# Tuning an antibody against a Flavobacterium phage envelope protein

The target is a phage envelope protein from *Flavobacterium branchiophilum*, or possibly one domain of it.

Target sequence: MFTLNQIIVAHQEVKSAADFPFLMQNLFNIGVKSFETFVANGQTIYTGVAGFQLKTAPLYEALLVNQTTDSQLFMSKLKDHQQQKTDFPTFCSDCAKTGIAKWEVCLEQWTCTYFDSQGHNVLIENIPN

The binder is an antibody Fv, made of a heavy (VH) and a light (VL) variable domain.

Starting design: VH: QVQLQESGPGLVAPSQSLSITCTVSGFSLTKSLVNWVRQPPGKGLEWLGMILGSGSTAYNSALKSRLSISKDNSKSQVFLKMNSLHTDDTARYYCARAERYFFDYWGQGTTLTVSS VL: DIVLTQSPASLSASVGETVTITCRASGNIDGSLAWYQQKQGKSPQLLVYSASKLADGVPSRFSGSGSGTQYSLKINSLQPEDFGSYYCQHTRSSPETFGGGTKLEIK

Computed backbone of the complex, before any changes:
């Protein structure tokens, strides 16, 4: 269905967090239905139409995800990232330090959901579409 | 206004091929999924396949060997081709847009009769 | 392939009654389910998506619920325009199959 190269190309067209809705549209166009990104190693699992799945390689050895969640600090760091004050590696580090273990994008609902290390929803955001 | 309209041959002989055109307006084929669904007379809905904004396709596994979906983005047209027709392929054929993987706009459908 | 089983296959009811139609999936679909209404001679129309969210313009007397493998569509206080056929569809994986349908007829 979609390939790793198509995923890489979609990301290369996005230069900042402000381009996130455009990235989501690009992923939708190649058949991505959802994906999960894991903070501990940067791995993403893409789920697509026809039951297709594709897993990326880990991007880094490991980040220690804090077992205690600081949701107020996380939301501040997320706002900073959305305002282009931090890059992706910095945002992942901020997620780990504030206790966010993964985020999940659903392109059926057009939401991004952030989870702590126990699997609790910390924040659900709508993606502009 | 989002609109889809199917056009096809109406009557085709067994063992021949079907070609149906879905003409769309009010949205871009590069940013939306288009699905094909059929409904035999008096029966339920059967998903046939889809074409993505990228042009990639997925098909119902039971029909995959006989189906081909393609599109022309510049003409706002999606094409369904089905080979080796049987009388069981008699149905109303619909195209439908899927903006979020559920089918929010449907064409009126076009009836195909497969008969000798 | 995930199979959807709708029940009942047909249902007779009077205007003003409340009815419930069920859809059971052969595997977990995590709420990725839609409901469509099809009136005689017309194209299907989306009623509910993501198990419980109403499509734009759908009256609030319609509601969807369920999780895992069990889902329902409830229609409160039936109106004359509600008679027709109802289909569930999962969107969890391809093929995005439909249930067999439920024909809702006036008693």
């Amino acid at each position: 269905m979609f390939t790793l190269n198509q995923i890489i190309v979609a990301h290369q067209e996005v230069k900042s967090a402000a381009d996130f809705p455009f990235l989501m549209q690009n992923l939708f166009n190649i058949g991505v239905k959802s994906f999960e990104t894991f903070v501990a190693n940067g791995q993403t699992i893409y789920t697509g139409v026809a039951g297709f799945q594709l897993k990326t390689a880990p991007l880094y050895e490991a980040l220690l995800v804090n077992q205690t969640t600081d949701s107020q600090l996380f939301m501040s760091k997320l706002k900073d990232h959305q305002q282009q004050k931090t890059d992706f590696p910095t945002f992942c580090s901020d997620c780990a330090k504030t206790g966010i273990a993964k985020w999940e994008v659903c392109l059926e609902q057009w939401t991004c959901t952030y989870f702590d290390s126990q699997g609790h929803n910390v924040l659900i955001e709508n993606i502009p579409n | 206004q989002v609109q889809l309209q199917e056009s096809g041959p109406g009557l085709v002989a067994p063992s021949q091929s079907l070609s149906i055109t879905c003409t769309v307006s009010g949205f871009s084929l590069t940013k939306s999924l288009v699905n094909w669904v059929r409904q035999p007379p008096g029966k339920g809905l059967e998903w046939l396949g889809m074409i993505l904004g990228s042009g990639s396709t997925a098909y119902n596994s039971a029909l995959k060997s006989r189906l081909s979906i393609s599109k022309d983005n510049s003409k706002s047209q999606v094409f369904l081709k089905m080979n080796s027709l049987h009388t069981d392929d008699t149905a109303r054929y619909y195209c439908a847009r899927a903006e979020r993987y559920f089918f929010d706009y449907w064409g009126q459908g076009t009836t195909l009769t497969v008969s000798s | 392939d995930i199979v959807l089983t709708q029940s009942p296959a047909s249902l007779s009811a009077s205007v003003g009654e409340t009815v419930t139609i069920t859809c059971r999936a052969s595997g977990n679909i995590d709420g990725s389910l839609a409901w469509y209404q099809q009136k005689q001679g017309k194209s299907p129309q989306l009623l509910v998506y993501s198990a419980s969210k109403l499509a734009d313009g759908v009256p609030s007397r319609f509601s969807g619920s369920g999780s895992g493998t069990q889902y329902s569509l409830k229609i409160n206080s039936l109106q004359p325009e509600d008679f027709g056929s109802y289909y569930c569809q999962h969107t969890r994986s391809s093929p995005e199959t439909f249930g067999g349908g439920t024909k809702l007829e006036i008693k």

The site on the target combines a helical stretch around Phe28, the strand residue Lys33, and loops carrying Val49 and Glu108, along with both ends of the chain. Antibody residues are marked VH or VL and numbered sequentially along each chain, rather than by an antibody numbering scheme. Residues without a chain label belong to the target.

Every structure and binding outcome here is a computer prediction, not a measurement. Each mutant is built on the best design so far, the current lead, and compared with it. The starting design has no reliably predicted binding position.

## 1. VH serine 56 to aspartate

Q: True or false: this mutant is predicted to outperform the starting design in binding the target.

A: True, it is. A credible complex emerges, with VH Asp56 in CDR-H2 grazing the target's Met1 and Phe2. A negative side chain may suit the region near the chain's amino terminus, though such light contact hardly explains the gain. This mutant becomes the current lead.

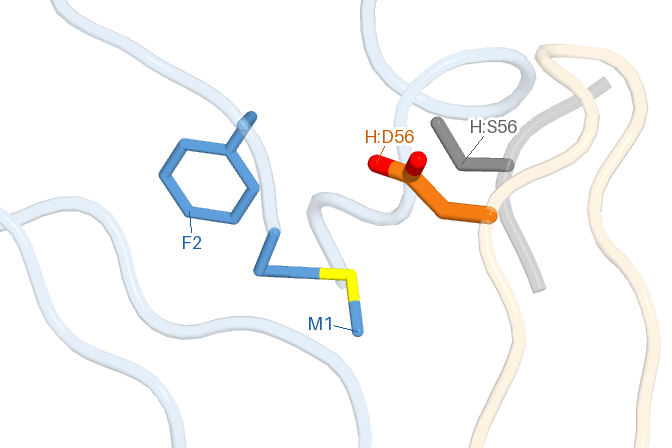
VH serine 56 to aspartate beside Met1 and Phe2, with the old side chain gray, the new one orange and target residues blue. In every panel, a dashed line is a polar contact in that particular model; the text goes by what most predictions agree on, which may be fewer bonds.

## 2. VH phenylalanine 102 to lysine, VL serine 50 to asparagine, VL threonine 91 to lysine

Q: Are these mutations bad news for predicted binding?

A: Yes, very bad news. In the lead, VH Phe102 rests against Glu108, VL Ser50 brushes Glu108 and Gln109, and VL Thr91 hydrogen bonds to Glu108 and, through its backbone, to Lys33. The mutant has no dependable placement. Lysines might seem natural partners for a glutamate, but they could be crowded here or repelled by Lys33. No single mutation can be blamed, and all three are dropped.

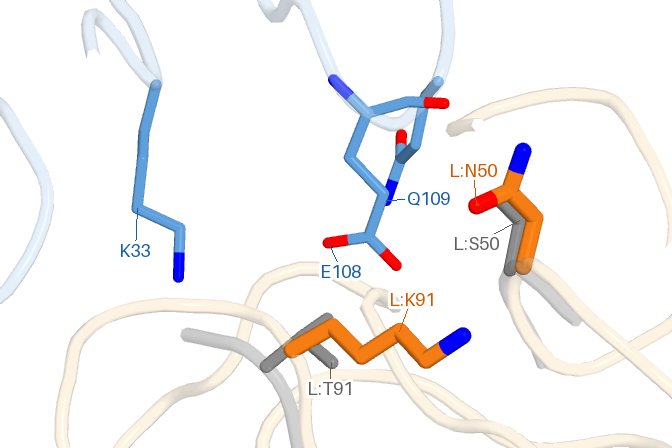
VL threonine 91 to lysine and VL serine 50 to asparagine, overlaid on the lead's pose near Lys33, Glu108 and Gln109.

## 3. VH alanine 58 to tyrosine

Q: Which way does predicted affinity move with this mutation?

A: Upward. VH Ala58 makes no consistent contact, whereas the tyrosine lies against Val49 and Ala50. Covering these small nonpolar residues with a ring probably outweighs three losses elsewhere: VH Leu52's contact with Gly31, VL Ser94's hydrogen bond to the Ala50 backbone, and VL Glu96's salt bridge with Lys33. The tyrosine joins the lead.

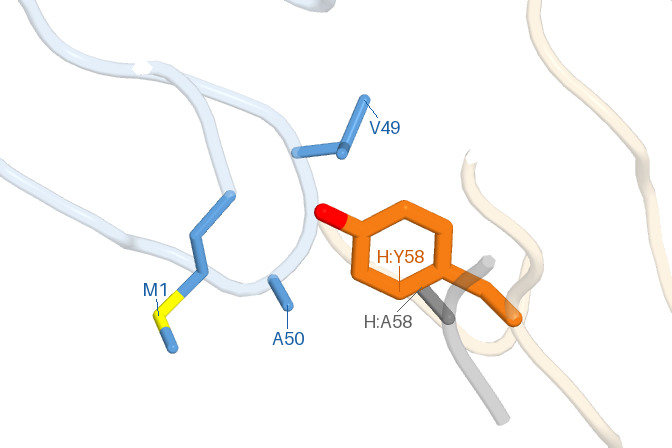
VH alanine 58 to tyrosine, with Met1, Val49 and Ala50.

## 4. VH leucine 33 to tryptophan, VH tyrosine 58 to serine, VH phenylalanine 102 to tyrosine

Q: True or false: this mutant is expected to bind better than the current lead.

A: False, it falls far short. The original side chains contact Phe28, the Val49–Ala50 pair and Glu108, respectively, and without them no convincing complex forms. Serine gives up the ring just gained, while tryptophan may be too bulky beside Phe28, but their effects cannot be separated. The lead is unchanged.

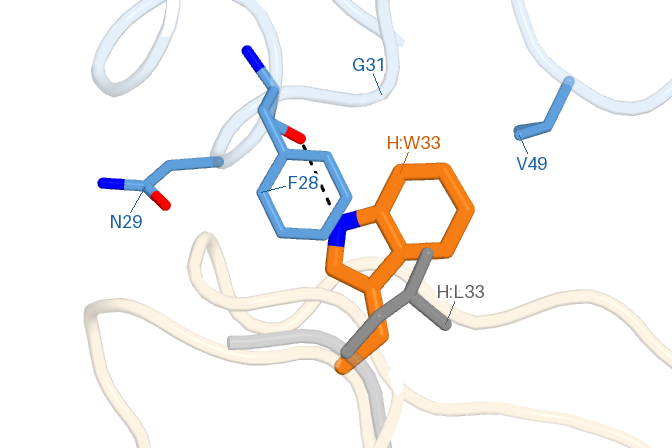
VH leucine 33 to tryptophan, with Phe28, Asn29, Gly31 and Val49.

## 5. VH leucine 52 to histidine, VL serine 50 to asparagine, VL serine 94 to threonine

Q: Does this trio spell trouble for modelled binding?

A: Yes, serious trouble. All three original residues make only glancing contact: VH Leu52 with Asn29 through Gly31, VL Ser50 with Glu108 and Gln109, and VL Ser94 with Val49 and Ala50. Yet the mutant cannot be placed reliably, which those contacts do not explain. VL Asn50 also appears in mutant 2, but is never tested alone. None of these mutations is kept.

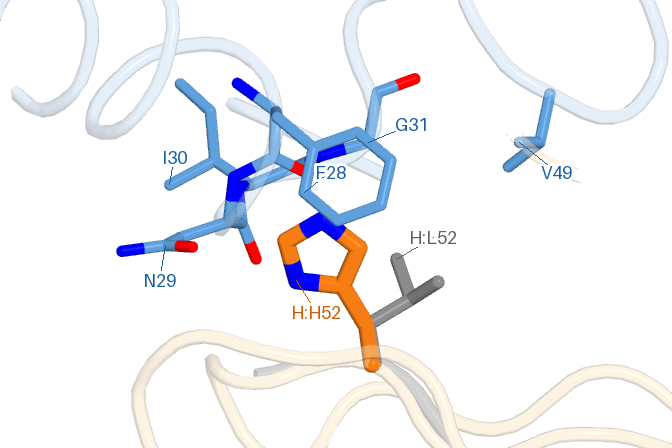
VH leucine 52 to histidine, overlaid on the lead's pose near Phe28 through Gly31 and Val49.

## 6. VH serine 32 to glutamine

Q: Where does computed affinity go with this mutation?

A: Downward. Serine and glutamine both just skim Phe28, so the longer polar side chain gains nothing at the interface. The contacts offer no clear reason for the decline. VH Ser32 stays.

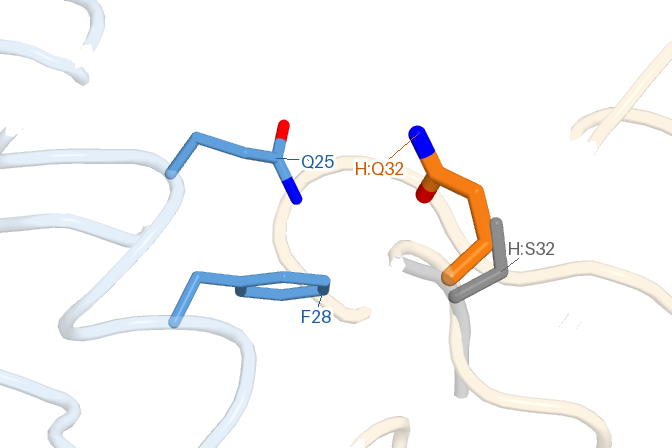
VH serine 32 to glutamine, with Gln25 and Phe28.

## 7. VH aspartate 56 to asparagine

Q: True or false: the model favors this mutant over the current lead.

A: False, it predicts much poorer binding. VH Asp56 only grazes Met1, yet with asparagine the complex loses its well-defined arrangement. The two side chains are nearly the same size, and neutral serine also fares poorly here, so the negative charge is the likely ingredient. The aspartate remains.

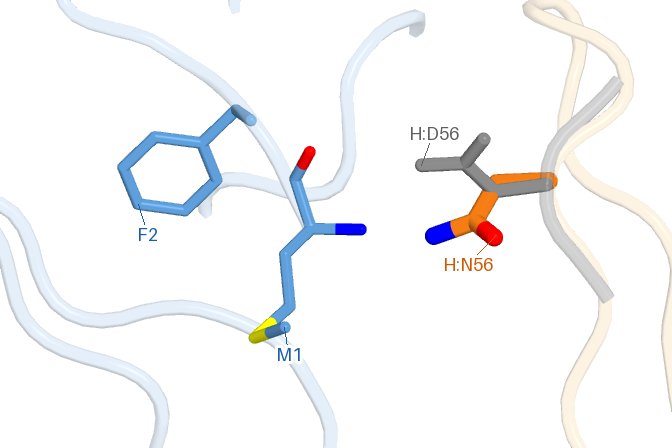
VH aspartate 56 to asparagine, overlaid on the lead's pose near Met1 and Phe2.

## 8. VH glutamate 99 to aspartate

Q: Is this mutation bad news for expected binding?

A: Yes, by a wide margin. VH Glu99 has only a faint contact with Phe28, but shortening it by one carbon leaves no trustworthy pose. The charge is preserved, so perhaps its reach helps shape CDR-H3, something the target contacts cannot confirm. The lead keeps glutamate.

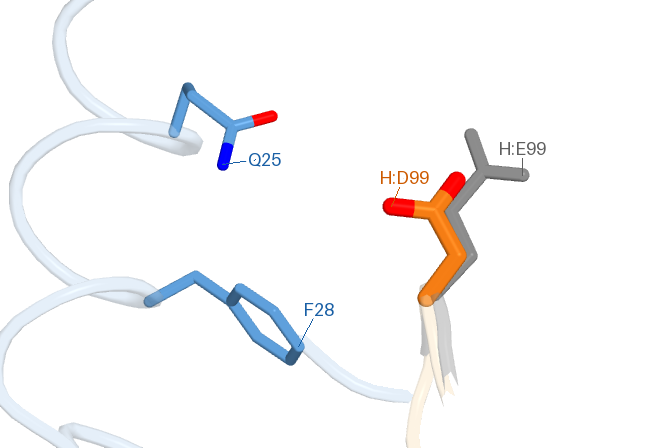
VH glutamate 99 to aspartate, overlaid on the lead's pose near Gln25 and Phe28.

## 9. VH leucine 33 to isoleucine

Q: In which direction does this mutation shift predicted affinity?

A: Upward. Both side chains nestle against Phe28, and the only other change is that VH Arg100 stops packing against Glu108. Isoleucine is the same size as leucine but branches closer to the backbone, which may fit the aromatic ring better. This mutant is the new lead.

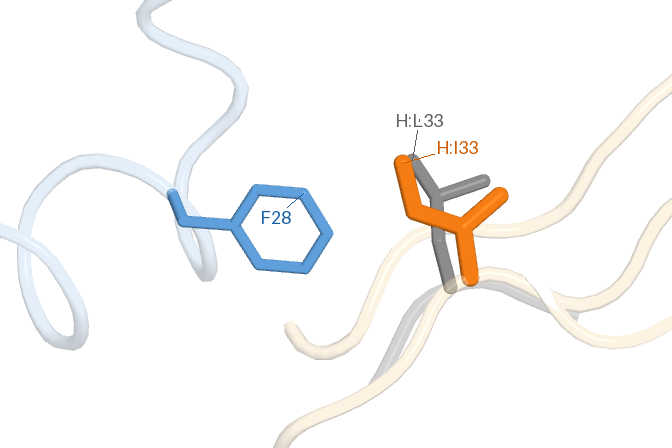
VH leucine 33 to isoleucine, beside Phe28.

## 10. VH lysine 31 to tyrosine, VH leucine 52 to isoleucine, VH phenylalanine 102 to tryptophan

Q: True or false: this mutant beats the current lead in modelled binding.

A: False, it underperforms. VH Tyr31 preserves the lysine's packing and backbone hydrogen bond with Gln25, and VH Trp102 meets Glu108 as phenylalanine does. VH Ile52 turns a light touch along Asn29 through Gly31 into firmer contact with Ile30. However, VH Ser54 loses its hydrogen bond to the Asn29 backbone, a possible cost of this combination. The set is discarded.

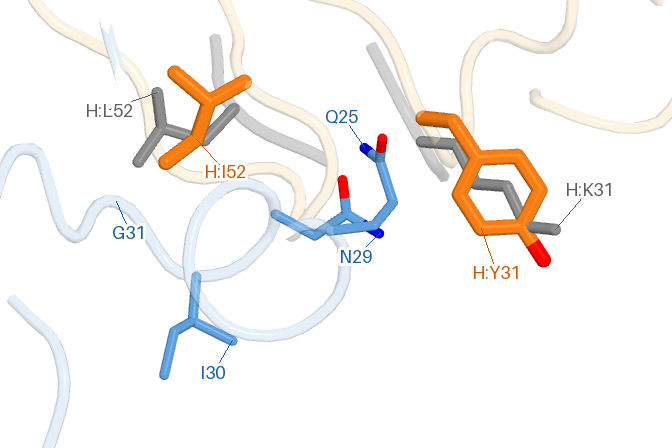
VH lysine 31 to tyrosine and VH leucine 52 to isoleucine, with Gln25, Asn29, Ile30 and Gly31.

## 11. VH tyrosine 58 to methionine

Q: Does this mutation hurt predicted binding?

A: Yes, it does. Methionine still covers Val49 and Ala50 and also reaches Met1, while VH Leu52 and VH Arg100 regain contact with Gly31 and Glu108. But VH Met50 slips off Val49, VH Asp56 loses a hydrogen bond to the Met1 backbone, and VL Ser94 loses its backbone pairing with Val49. The rigid ring may support this neighborhood better than a flexible chain does. Tyrosine stays.

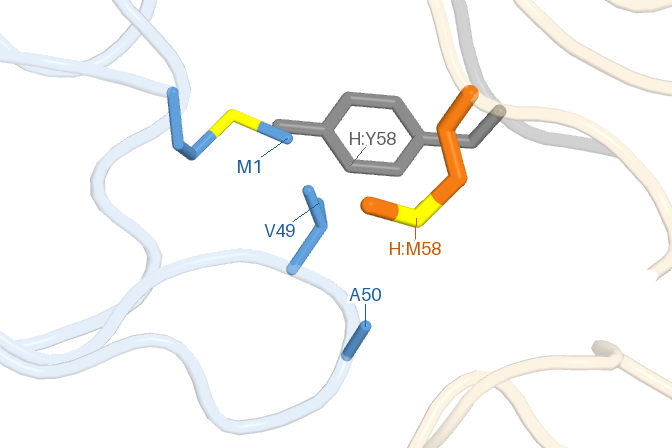
VH tyrosine 58 to methionine, with Met1, Val49 and Ala50.

## 12. VH tyrosine 58 to arginine

Q: How does expected affinity respond to this mutation?

A: It drops sharply. The tyrosine's contact with Val49 and Ala50 gives way to a complex with no settled arrangement. A positive charge is probably a poor match for this nonpolar patch, and it may also offset the nearby VH Asp56. The lead stands.

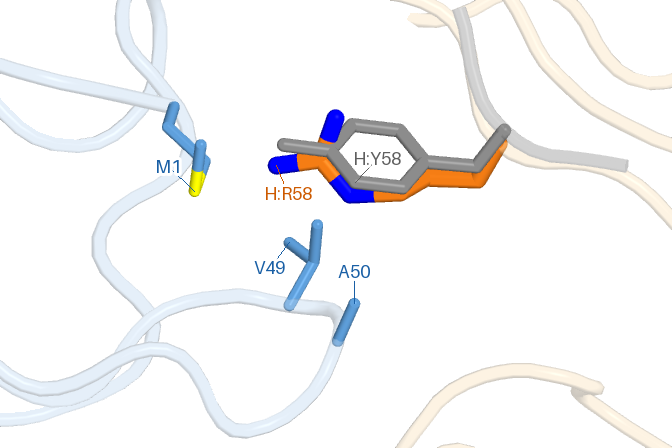
VH tyrosine 58 to arginine, overlaid on the lead's pose near Met1, Val49 and Ala50.

## 13. VH serine 54 to tyrosine, VH tyrosine 101 to phenylalanine, VL glycine 31 to phenylalanine

Q: True or false: this mutant is predicted to bind more strongly than the current lead.

A: False, the two roughly tie. VH Tyr54 keeps the backbone pairing with Asn29 but trades serine's other hydrogen bond for packing against Asn29 and Ile30. VH Phe101 loses the tyrosine's hydrogen bond to the Val32 backbone, yet still sits among Phe28, Lys33, Val49, Leu107 and Glu108. VL Phe31, like glycine, merely brushes Glu108 and Gln109, and VH Arg100 gains a hydrogen bond to Asn129. Gains and losses may cancel, and the lead is retained.

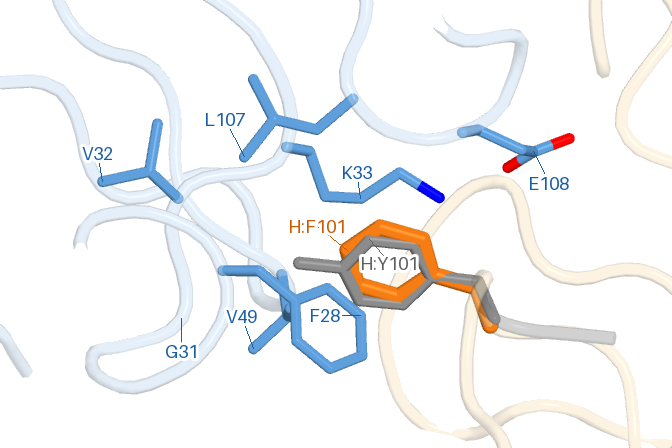
VH tyrosine 101 to phenylalanine, with Phe28, Gly31, Val32, Lys33, Val49, Leu107 and Glu108.

## 14. VH tyrosine 101 to phenylalanine, VL threonine 91 to tyrosine, VL serine 93 to isoleucine

Q: Are these mutations bad news for computed binding?

A: No, they are good news. VH Phe101 again keeps its five packing partners while giving up the bond to Val32. VL Tyr91 retains the backbone hydrogen bond to Lys33 and leans against Glu108 instead of hydrogen bonding to it. VL Ile93 sits firmly on Ala50, where serine only skims Val49.

VH Phe102 lets go of Glu108, but VL Arg92 gains a salt bridge to it and a backbone hydrogen bond to Lys33. Closer engagement of CDR-L3 is a plausible source of the gain, although no mutation is isolated. All three enter the lead.

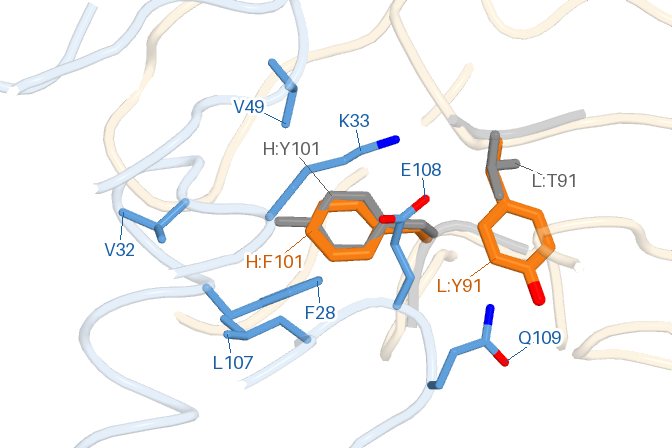
VH tyrosine 101 to phenylalanine and VL threonine 91 to tyrosine, with Phe28, Val32, Lys33, Val49 and Leu107 through Gln109.

## 15. VH isoleucine 33 to valine

Q: Which way does modelled affinity go with this mutation?

A: Downward. Valine still meets Phe28, but VH Thr30 loses its backbone hydrogen bond to Asn29, and VH Phe101 no longer rests on Val49. Valine shares isoleucine's branching with one carbon fewer, so both shape and size seem to matter. Isoleucine stays.

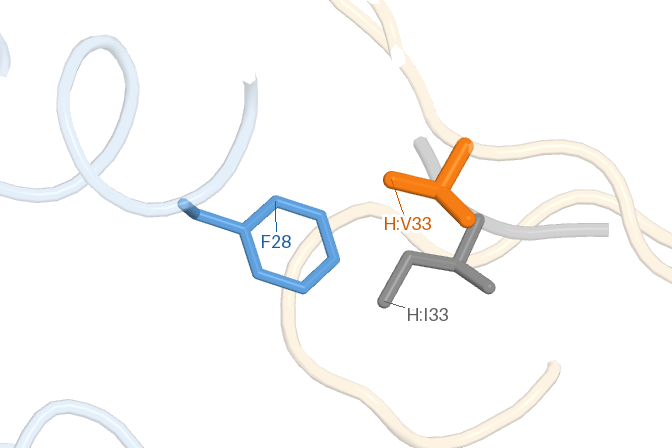
VH isoleucine 33 to valine, beside Phe28.

## What this target wants

The best design is mutant 14, carrying VH Ile33, Asp56, Tyr58 and Phe101, plus VL Tyr91 and Ile93. Its interface is confidently modelled, and its predicted binding is far better than the starting design's.

Final design: VH: QVQLQESGPGLVAPSQSLSITCTVSGFSLTKSIVNWVRQPPGKGLEWLGMILGSGDTYYNSALKSRLSISKDNSKSQVFLKMNSLHTDDTARYYCARAERFFFDYWGQGTTLTVSS VL: DIVLTQSPASLSASVGETVTITCRASGNIDGSLAWYQQKQGKSPQLLVYSASKLADGVPSRFSGSGSGTQYSLKINSLQPEDFGSYYCQHYRISPETFGGGTKLEIK

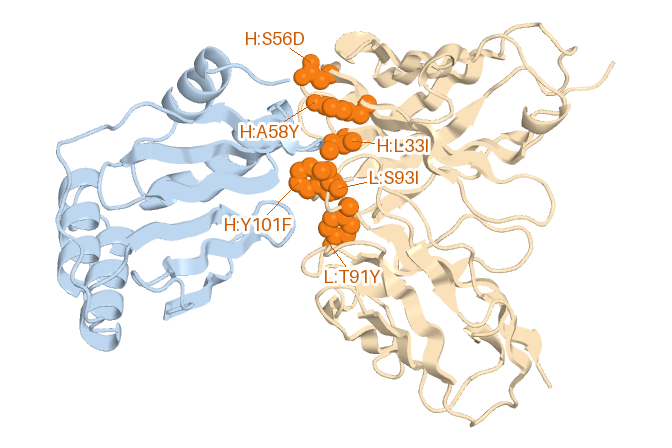
The final complex, with the target pale blue, the binder pale orange and side chains that differ from the start as orange spheres.

The predictions favor a largely nonpolar center. An aromatic ring at VH 101 contacts Phe28, Lys33, Val49, Leu107 and Glu108, apparently without needing a hydroxyl. Isoleucine at VH 33 suits Phe28 better than leucine or valine. Tyrosine at VH 58 covers Val49 and Ala50, helped by VH Met50 on Val49 and VL Ile93 on Ala50.

Polar contacts surround that center. VH Asp56 bonds to the Met1 backbone, while the backbones of VH Thr30, Lys31 and Ser54 hold Gln25 and Asn29. VH Arg100 reaches Trp110 and Asn129. The backbones of VL Tyr91 and Arg92 bond to Lys33, and that of VL Ser94 pairs with Val49. Glu108 is met by VL Tyr91's ring, VL Arg92's charge and a hydrogen bond from VL Ser32, while VL Ser50 bonds to Gln109.

The predictions argue against neutralizing VH Asp56, shortening VH Glu99, lengthening VH Ser32 to glutamine, or putting methionine or especially arginine at VH 58. They also favor caution with lightly contacting residues, since even a conservative mutation there can unsettle the whole modelled complex.